# Side-chain changes in a minibinder against FliS

The target is the flagellar export chaperone FliS from Micrococcales.

Target sequence: MSASPARLLVMLYDRLLLDLARAQTAQQSESWEVARENLLHAQDIIGELAGSLNVDAWDGAQNLLGIYNYTGTALMNANIYRNVELTRECITILEPLRQSWHDAAAQPLASAPIGHLGTLA

Starting binder sequence: DDDDDDDEEEEEEEEEEKVARKIAKKFIRALKKIIEVIEKRVAESDDDDESAEEAENAAKSVKALIEAVENIDDPASFVLLLLLLFFR

This is the structural model for those sequences.
Amino acid sequence: MSASPARLLVMLYDRLLLDLARAQTAQQSESWEVARENLLHAQDIIGELAGSLNVDAWDGAQNLLGIYNYTGTALMNANIYRNVELTRECITILEPLRQSWHDAAAQPLASAPIGHLGTLA
Amino acid sequence: DDDDDDDEEEEEEEEEEKVARKIAKKFIRALKKIIEVIEKRVAESDDDDESAEEAENAAKSVKALIEAVENIDDPASFVLLLLLLFFR
Repeated sequence: MSASPARLLVMLYDRLLLDLARAQTAQQSESWEVARENLLHAQDIIGELAGSLNVDAWDGAQNLLGIYNYTGTALMNANIYRNVELTRECITILEPLRQSWHDAAAQPLASAPIGHLGTLA
Repeated sequence: DDDDDDDEEEEEEEEEEKVARKIAKKFIRALKKIIEVIEKRVAESDDDDESAEEAENAAKSVKALIEAVENIDDPASFVLLLLLLFFR
């Protein structure tokens, strides 16, 4: 069972924002171990997104990496300093991007050329 | 009956281009909001704060990203680029 690259991207962003929402809730209730677990997992997902970027595909890819670097550091500091505002900041930054990927993934182009001519091979 | 199918296909292609333009505009709005968030953080920081420098670099990256999106003439090309950025 395989998912398209667009599907994988959306699934990662969905999980990322879920982790952040859980971390925020945990921070607000002073459940620091739960907050740490979710913040660390969110940082892992940001690392996966950054590592999967094809920076040669488009000039903007390098600049998008800047967002991942910023939010990764912010989440690390949110965890270390128990700072819910940094978690909230990251949610505010990343949620609109998640919506953009969902919108893009819903387009016919997201099915890849398979729907046109089969595999690219 | 067959004429309606042809018209629907042409309308679908035009609708897809409209959606691609909407996606590009929405993405730019998201980036502008991100800049506002980051610049608020910079305004609240002392000059000696390392996180202020990181925020300034991030804001510069987001501004460059907006320019990169605005330089794409064809909205369908933008949507394709978004989908090809990850996982090759």

All structures and binding outcomes described here are computed predictions, not measurements.

## The binder's helices and C-terminal loop

The first variant, I23→V/L65→F, shows a large predicted loss in binding relative to the starting design. In helix 1, the shorter V23 keeps target D103 but trades Q107 for A104. In helix 2, F65 retains the leucine's contacts with target W58, G60, N63 and L64 and adds I67, while binder S61 loses target N63. The rigid ring may crowd its neighbours, although either mutation could be responsible.

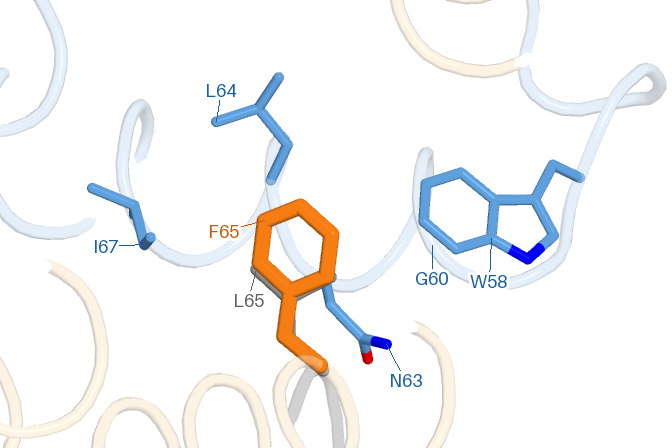
L65→F beside target W58, G60, N63, L64 and I67, with the old side chain gray, the new one orange and target residues blue. Only one of the repeated predictions is pictured each time, with dashes for its possible hydrogen bonds; some don't hold up in repeat predictions, and the text doesn't count them.

The binder is next altered by L83→Y/L85→W, both in helix 3, and its predicted grip loosens. Y83 leaves target A104 and A110 for P5 and L109, while W85 adds target G60 and L64. In the adjoining loop, binder F86 loses target Y68, and binder F87 loses target L9 and L12, suggesting that the extra bulk unseats these phenylalanines.

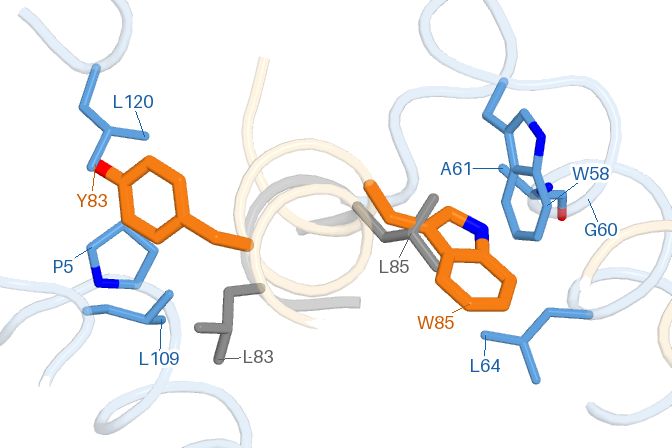
L83→Y and L85→W with target P5, W58, G60, A61, L64 and L109.

S61→A/F86→Q impairs predicted binding. Binder A61 touches target N63 as the serine did. F86 fills a largely hydrophobic pocket formed by target L9, L49, S52, L53, L64, Y68 and W101. Glutamine hydrogen-bonds to S52, Y68 and the L49 backbone there but gives up L64 and W101, and binder F87 loses its backbone bond to target S52. The polar bonds seem a poor substitute for a buried ring.

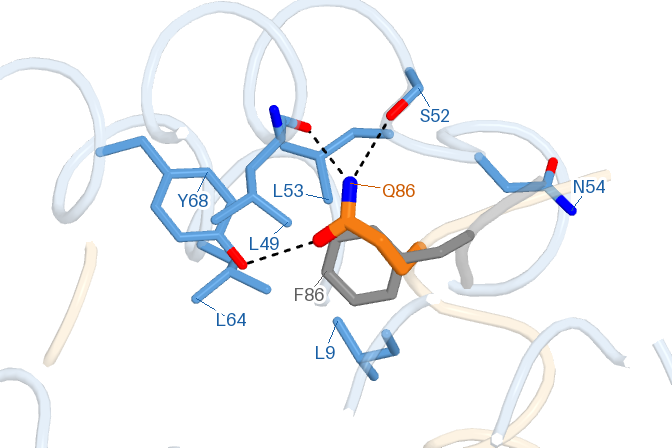
F86→Q among target L9, L49, S52, L53, L64 and Y68.

## Helix 2 and the target surface from W58 to Y70

For E16→A/A58→I, the modelled result is near parity with the running best, which remains the starting design. Binder E16, in helix 1, only grazes target Q107 and P108, so alanine sacrifices little. Binder I58 keeps the alanine's contact with target Y70 and adds G66. This site appears to have room for a larger side chain without clearly rewarding it.

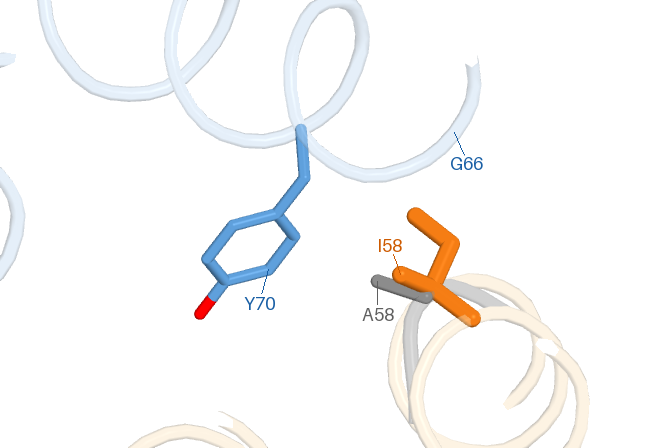
A58→I next to target G66 and Y70.

With L65→Q/F78→Y, the predicted grip loosens sharply. Binder position 78, in helix 3, merely brushes target W58 with either ring. Q65 hydrogen-bonds to target N63 and the G60 backbone but abandons W58 and L64, and binder F86 loses target L53, L64 and Y68. An amide is probably a poor cover for this hydrophobic patch.

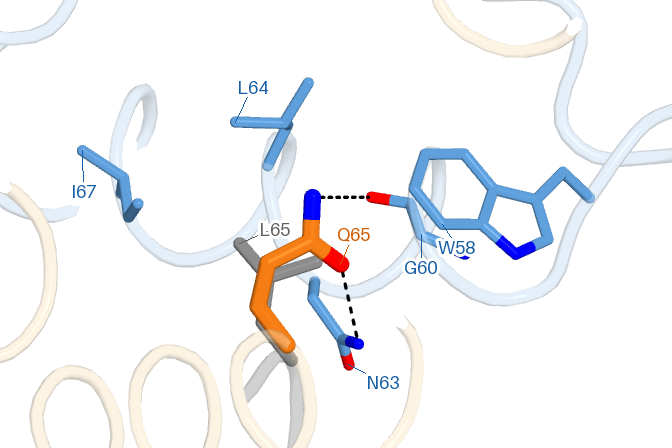
L65→Q with target W58, G60, N63, L64 and I67.

## Helix 1 and the target surface from I93 to W101

F27→Y/L84→I greatly impairs modelled binding. Binder Y27 meets the same target L97, S100 and W101 as the phenylalanine, and position 84 remains marginal, near target N54. These local contacts do not explain the loss. Binder F87 does slip from target L9, L12 and S52, but which mutation moves it is unclear.

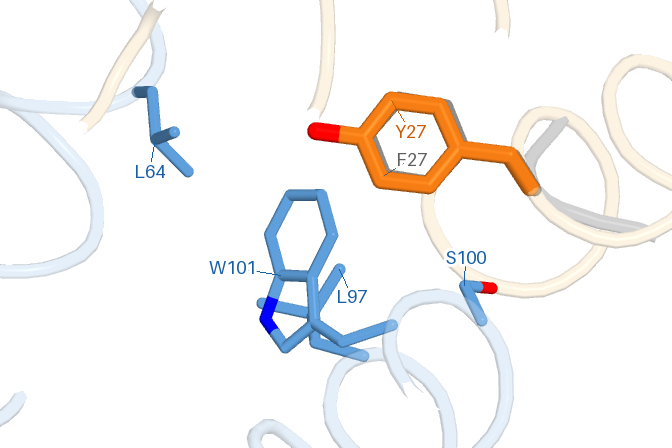
F27→Y facing target L64, L97, S100 and W101.

The I34→N/I38→V variant is predicted to fall far below the running best. Binder V38 still rests on target Y70. N34 stays on target I93 and hydrogen-bonds to its backbone but no longer reaches L97, and binder F86 loses target L49. Placing an amide against hydrophobic residues while trimming a nearby side chain may leave this face poorly packed.

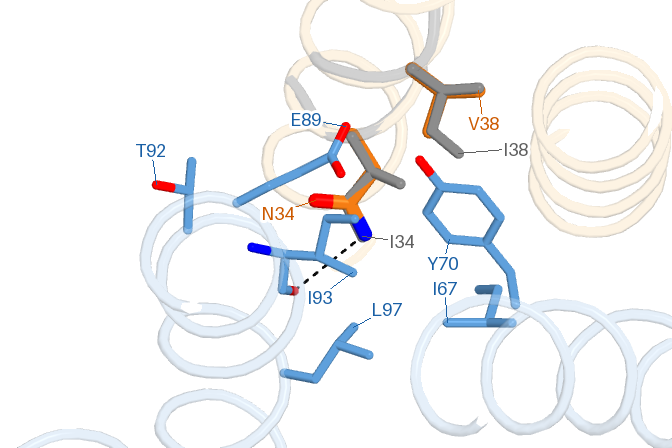
I34→N and I38→V near target I67, Y70, I93 and L97.

Altering the binder by I34→T/A68→E tightens its predicted grip, and this variant becomes the running best. T34 keeps target I93 and, like asparagine, misses L97, so that contact appears dispensable. Threonine does preserve isoleucine's branched shape. In helix 2, E68 extends the alanine's contact with target W58 to D59 and G60, despite sharing the negative charge of D59. Binder K33 also gains target T92. The broader packing may outweigh the repulsion, but neither mutation can be credited alone.

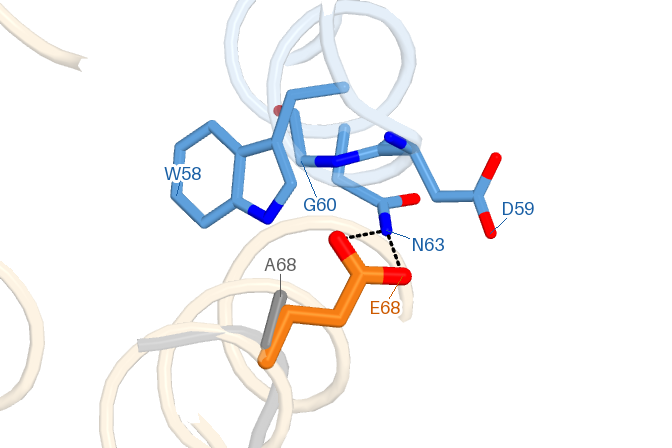
A68→E alongside target W58, D59, G60 and N63.

## The C-terminal loop and helix 3

T34→M/F87→W weakens predicted binding. Binder M34 regains target L97 and adds I67. W87 keeps the phenylalanine's contacts with target P5, L8, L9, L12 and S52, including the backbone bond, and makes a further hydrogen bond to S52. The contacts offer no explanation, and they show that touching more of the target need not help.

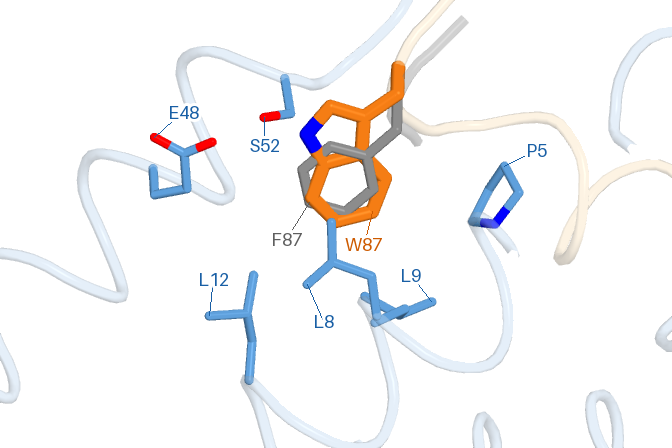
F87→W among target P5, L8, L9, L12 and S52.

For L85→A/F87→L, the prediction is a loss relative to the running best. Binder A85 retains the backbone bond to target N54 but cannot reach W58. L87 keeps target P5 and finds I114 and N54, yet leaves L8, L9, L12 and S52. Both smaller side chains uncover hydrophobic surface, which plausibly accounts for the result.

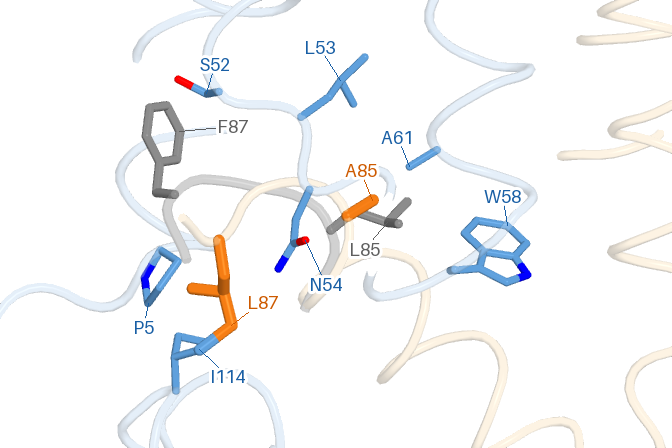
L85→A and F87→L with target P5, S52, N54, W58 and I114.

When the binder carries L83→Y/L84→T, its modelled grip is much looser. Y83 hydrogen-bonds to the backbone of target A104 and A105 and touches A6, but loses L109. T84 drops the leucine's contact with target L117, and binder V79 comes away from target A104 and Q107. The new bonds apparently fail to repay the lost packing along helix 3.

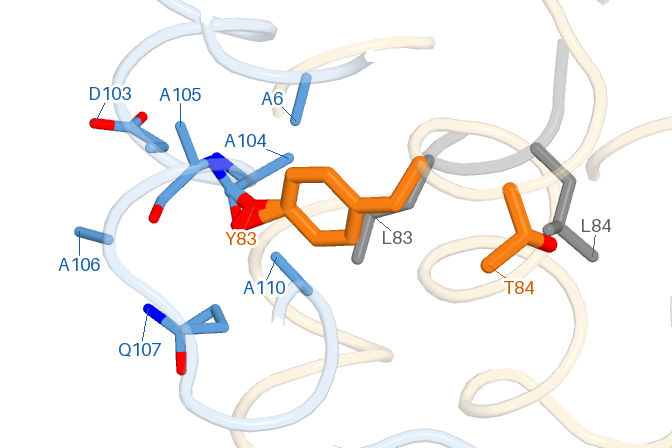
L83→Y and L84→T near target A6, A104, A105 and A110.

## The target-facing sides of helices 1 and 2

F27→N/S61→H severely impairs predicted binding. Binder N27 hydrogen-bonds to target S100 but surrenders the ring's contacts with L97 and W101, while H61 shifts from target N63 to G66. Further along helix 1, binder V37 loses target I93 and binder I38 loses target Y70. Removing the aromatic anchor is a likely cause, though the bulky histidine may contribute.

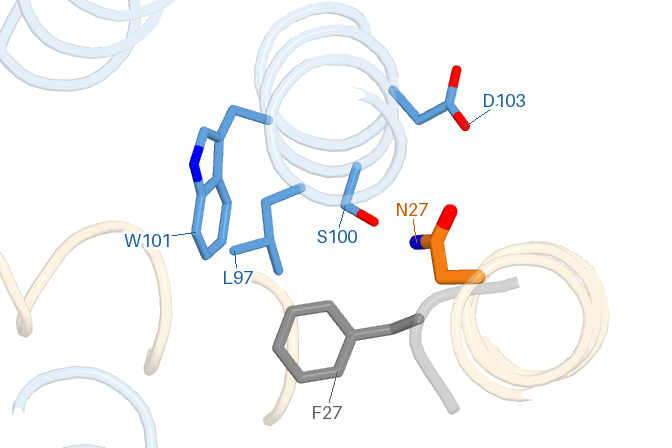
F27→N opposite target L97, S100, W101 and D103.

The A58→S/L65→M variant is computed to bind less well than the running best. Binder S58 leaves target Y70 and hydrogen-bonds to the G66 backbone. M65 keeps target W58 and L64 but exchanges G60 for N63. Losing the contact with the tyrosine may matter, as may replacing leucine's compact branch with a flexible chain.

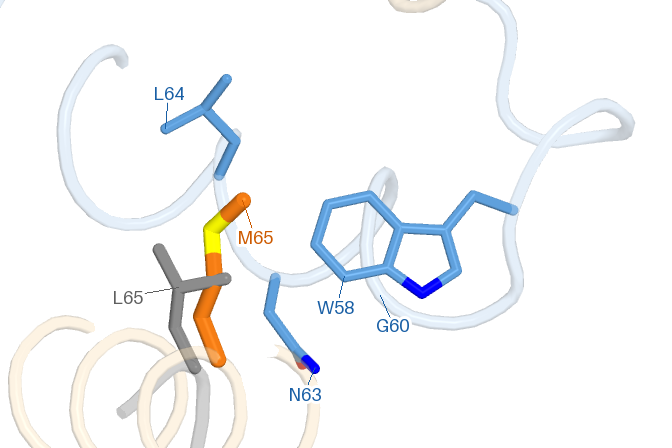
L65→M beside target W58, G60, N63 and L64.

## Helix 3 and its neighbours

The mutations L82→M/L83→Y loosen the predicted grip. Binder M82 adds target A6, L9 and A105 to W101 and A104. Y83, however, trades target A104, L109 and A110 for P5 alone, and binder F86 loses target L49 and Y68. All three variants with Y83 fare worse and disturb F86, which suggests a poor fit for tyrosine, although it always comes with a second mutation.

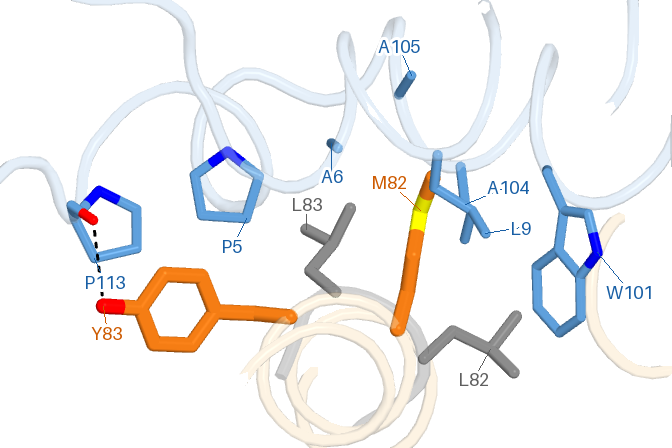
L82→M and L83→Y among target P5, A6, L9, W101, A104 and A105.

S61→A/A76→V improves predicted binding, and both mutations join the running best. Binder A61 still touches target N63, and position 76 only skims target L109 before and after. Nearby, binder V79 moves from target Q107 to L109, and binder L83 gains target A105. Alanine's preference for helices or a slight resettling of helix 3 could contribute, but the direct contacts do not decide between them. The earlier loss with S61→A now points more toward its partner, F86→Q.

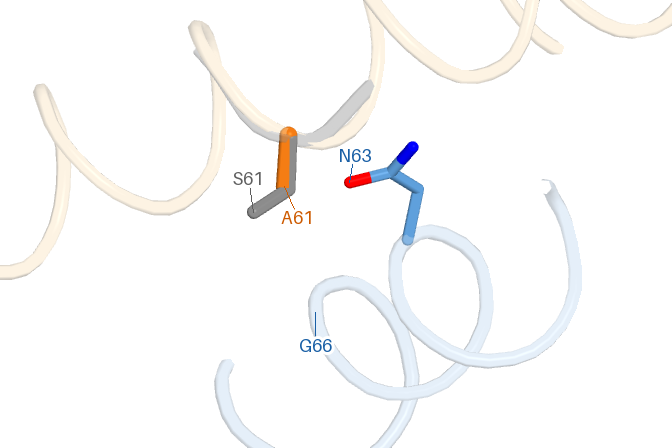
S61→A next to target N63 and G66.

With V79→L/F86→Q, the modelled outcome is a loss against the running best. Binder L79 keeps target A104 but swaps L109 for Q107. Q86 forms the same hydrogen bonds as before and again forfeits target L64 and W101, while binder L65 also loses target L64. Seeing this with two different partner mutations strengthens the inference that the pocket prefers phenylalanine.

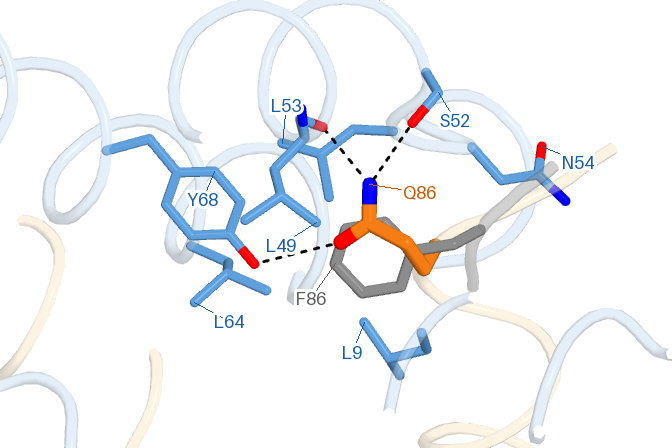
F86→Q with target L9, L49, S52, L53, L64 and Y68.

## The interface as a whole

The best design carries I34→T/S61→A/A68→E/A76→V. It is predicted to bind far better than the starting design, and its interface is modelled with confidence.

Final binder sequence: DDDDDDDEEEEEEEEEEKVARKIAKKFIRALKKTIEVIEKRVAESDDDDESAEEAENAAKAVKALIEEVENIDDPVSFVLLLLLLFFR

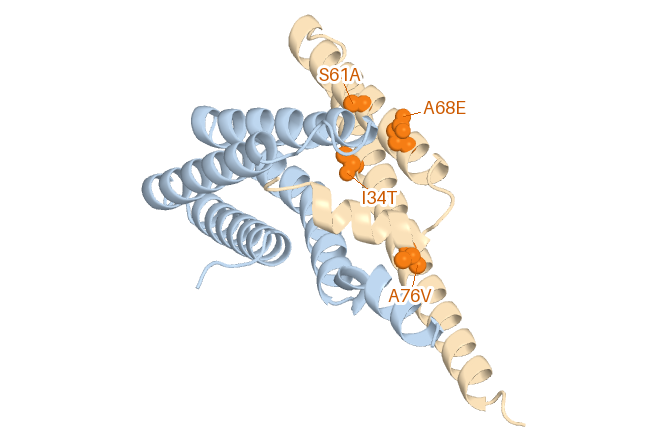
The final complex, with the target pale blue, the binder pale orange and side chains that differ from the start as orange spheres.

The predictions favor a hydrophobic core, though paired mutations make each individual preference an inference. Binder F86 fills the pocket between target L49, L64, Y68 and W101, while binder F87 covers target P5, L8, L9 and L12. Backbone bonds from binder L85 and F87 to target N54 and S52 appear to hold that end in place. Binder F27 lies on target L97 and W101. Leucine suits binder positions 65 and 85, against target W58, and position 83, against target A104 and A110.

The margins allow more variety. The favored design has threonine at binder position 34, small nonpolar residues at 58, 61 and 76, and glutamate at 68. Salt bridges from binder K26 and R41 to target D103 and E89 are present in both the starting and final designs, though neither residue is varied.

The predictions argue against larger rings at binder positions 65, 83 and 85, against replacing the phenylalanines at 27, 86 and 87, and against trading buried hydrophobic packing for hydrogen bonds.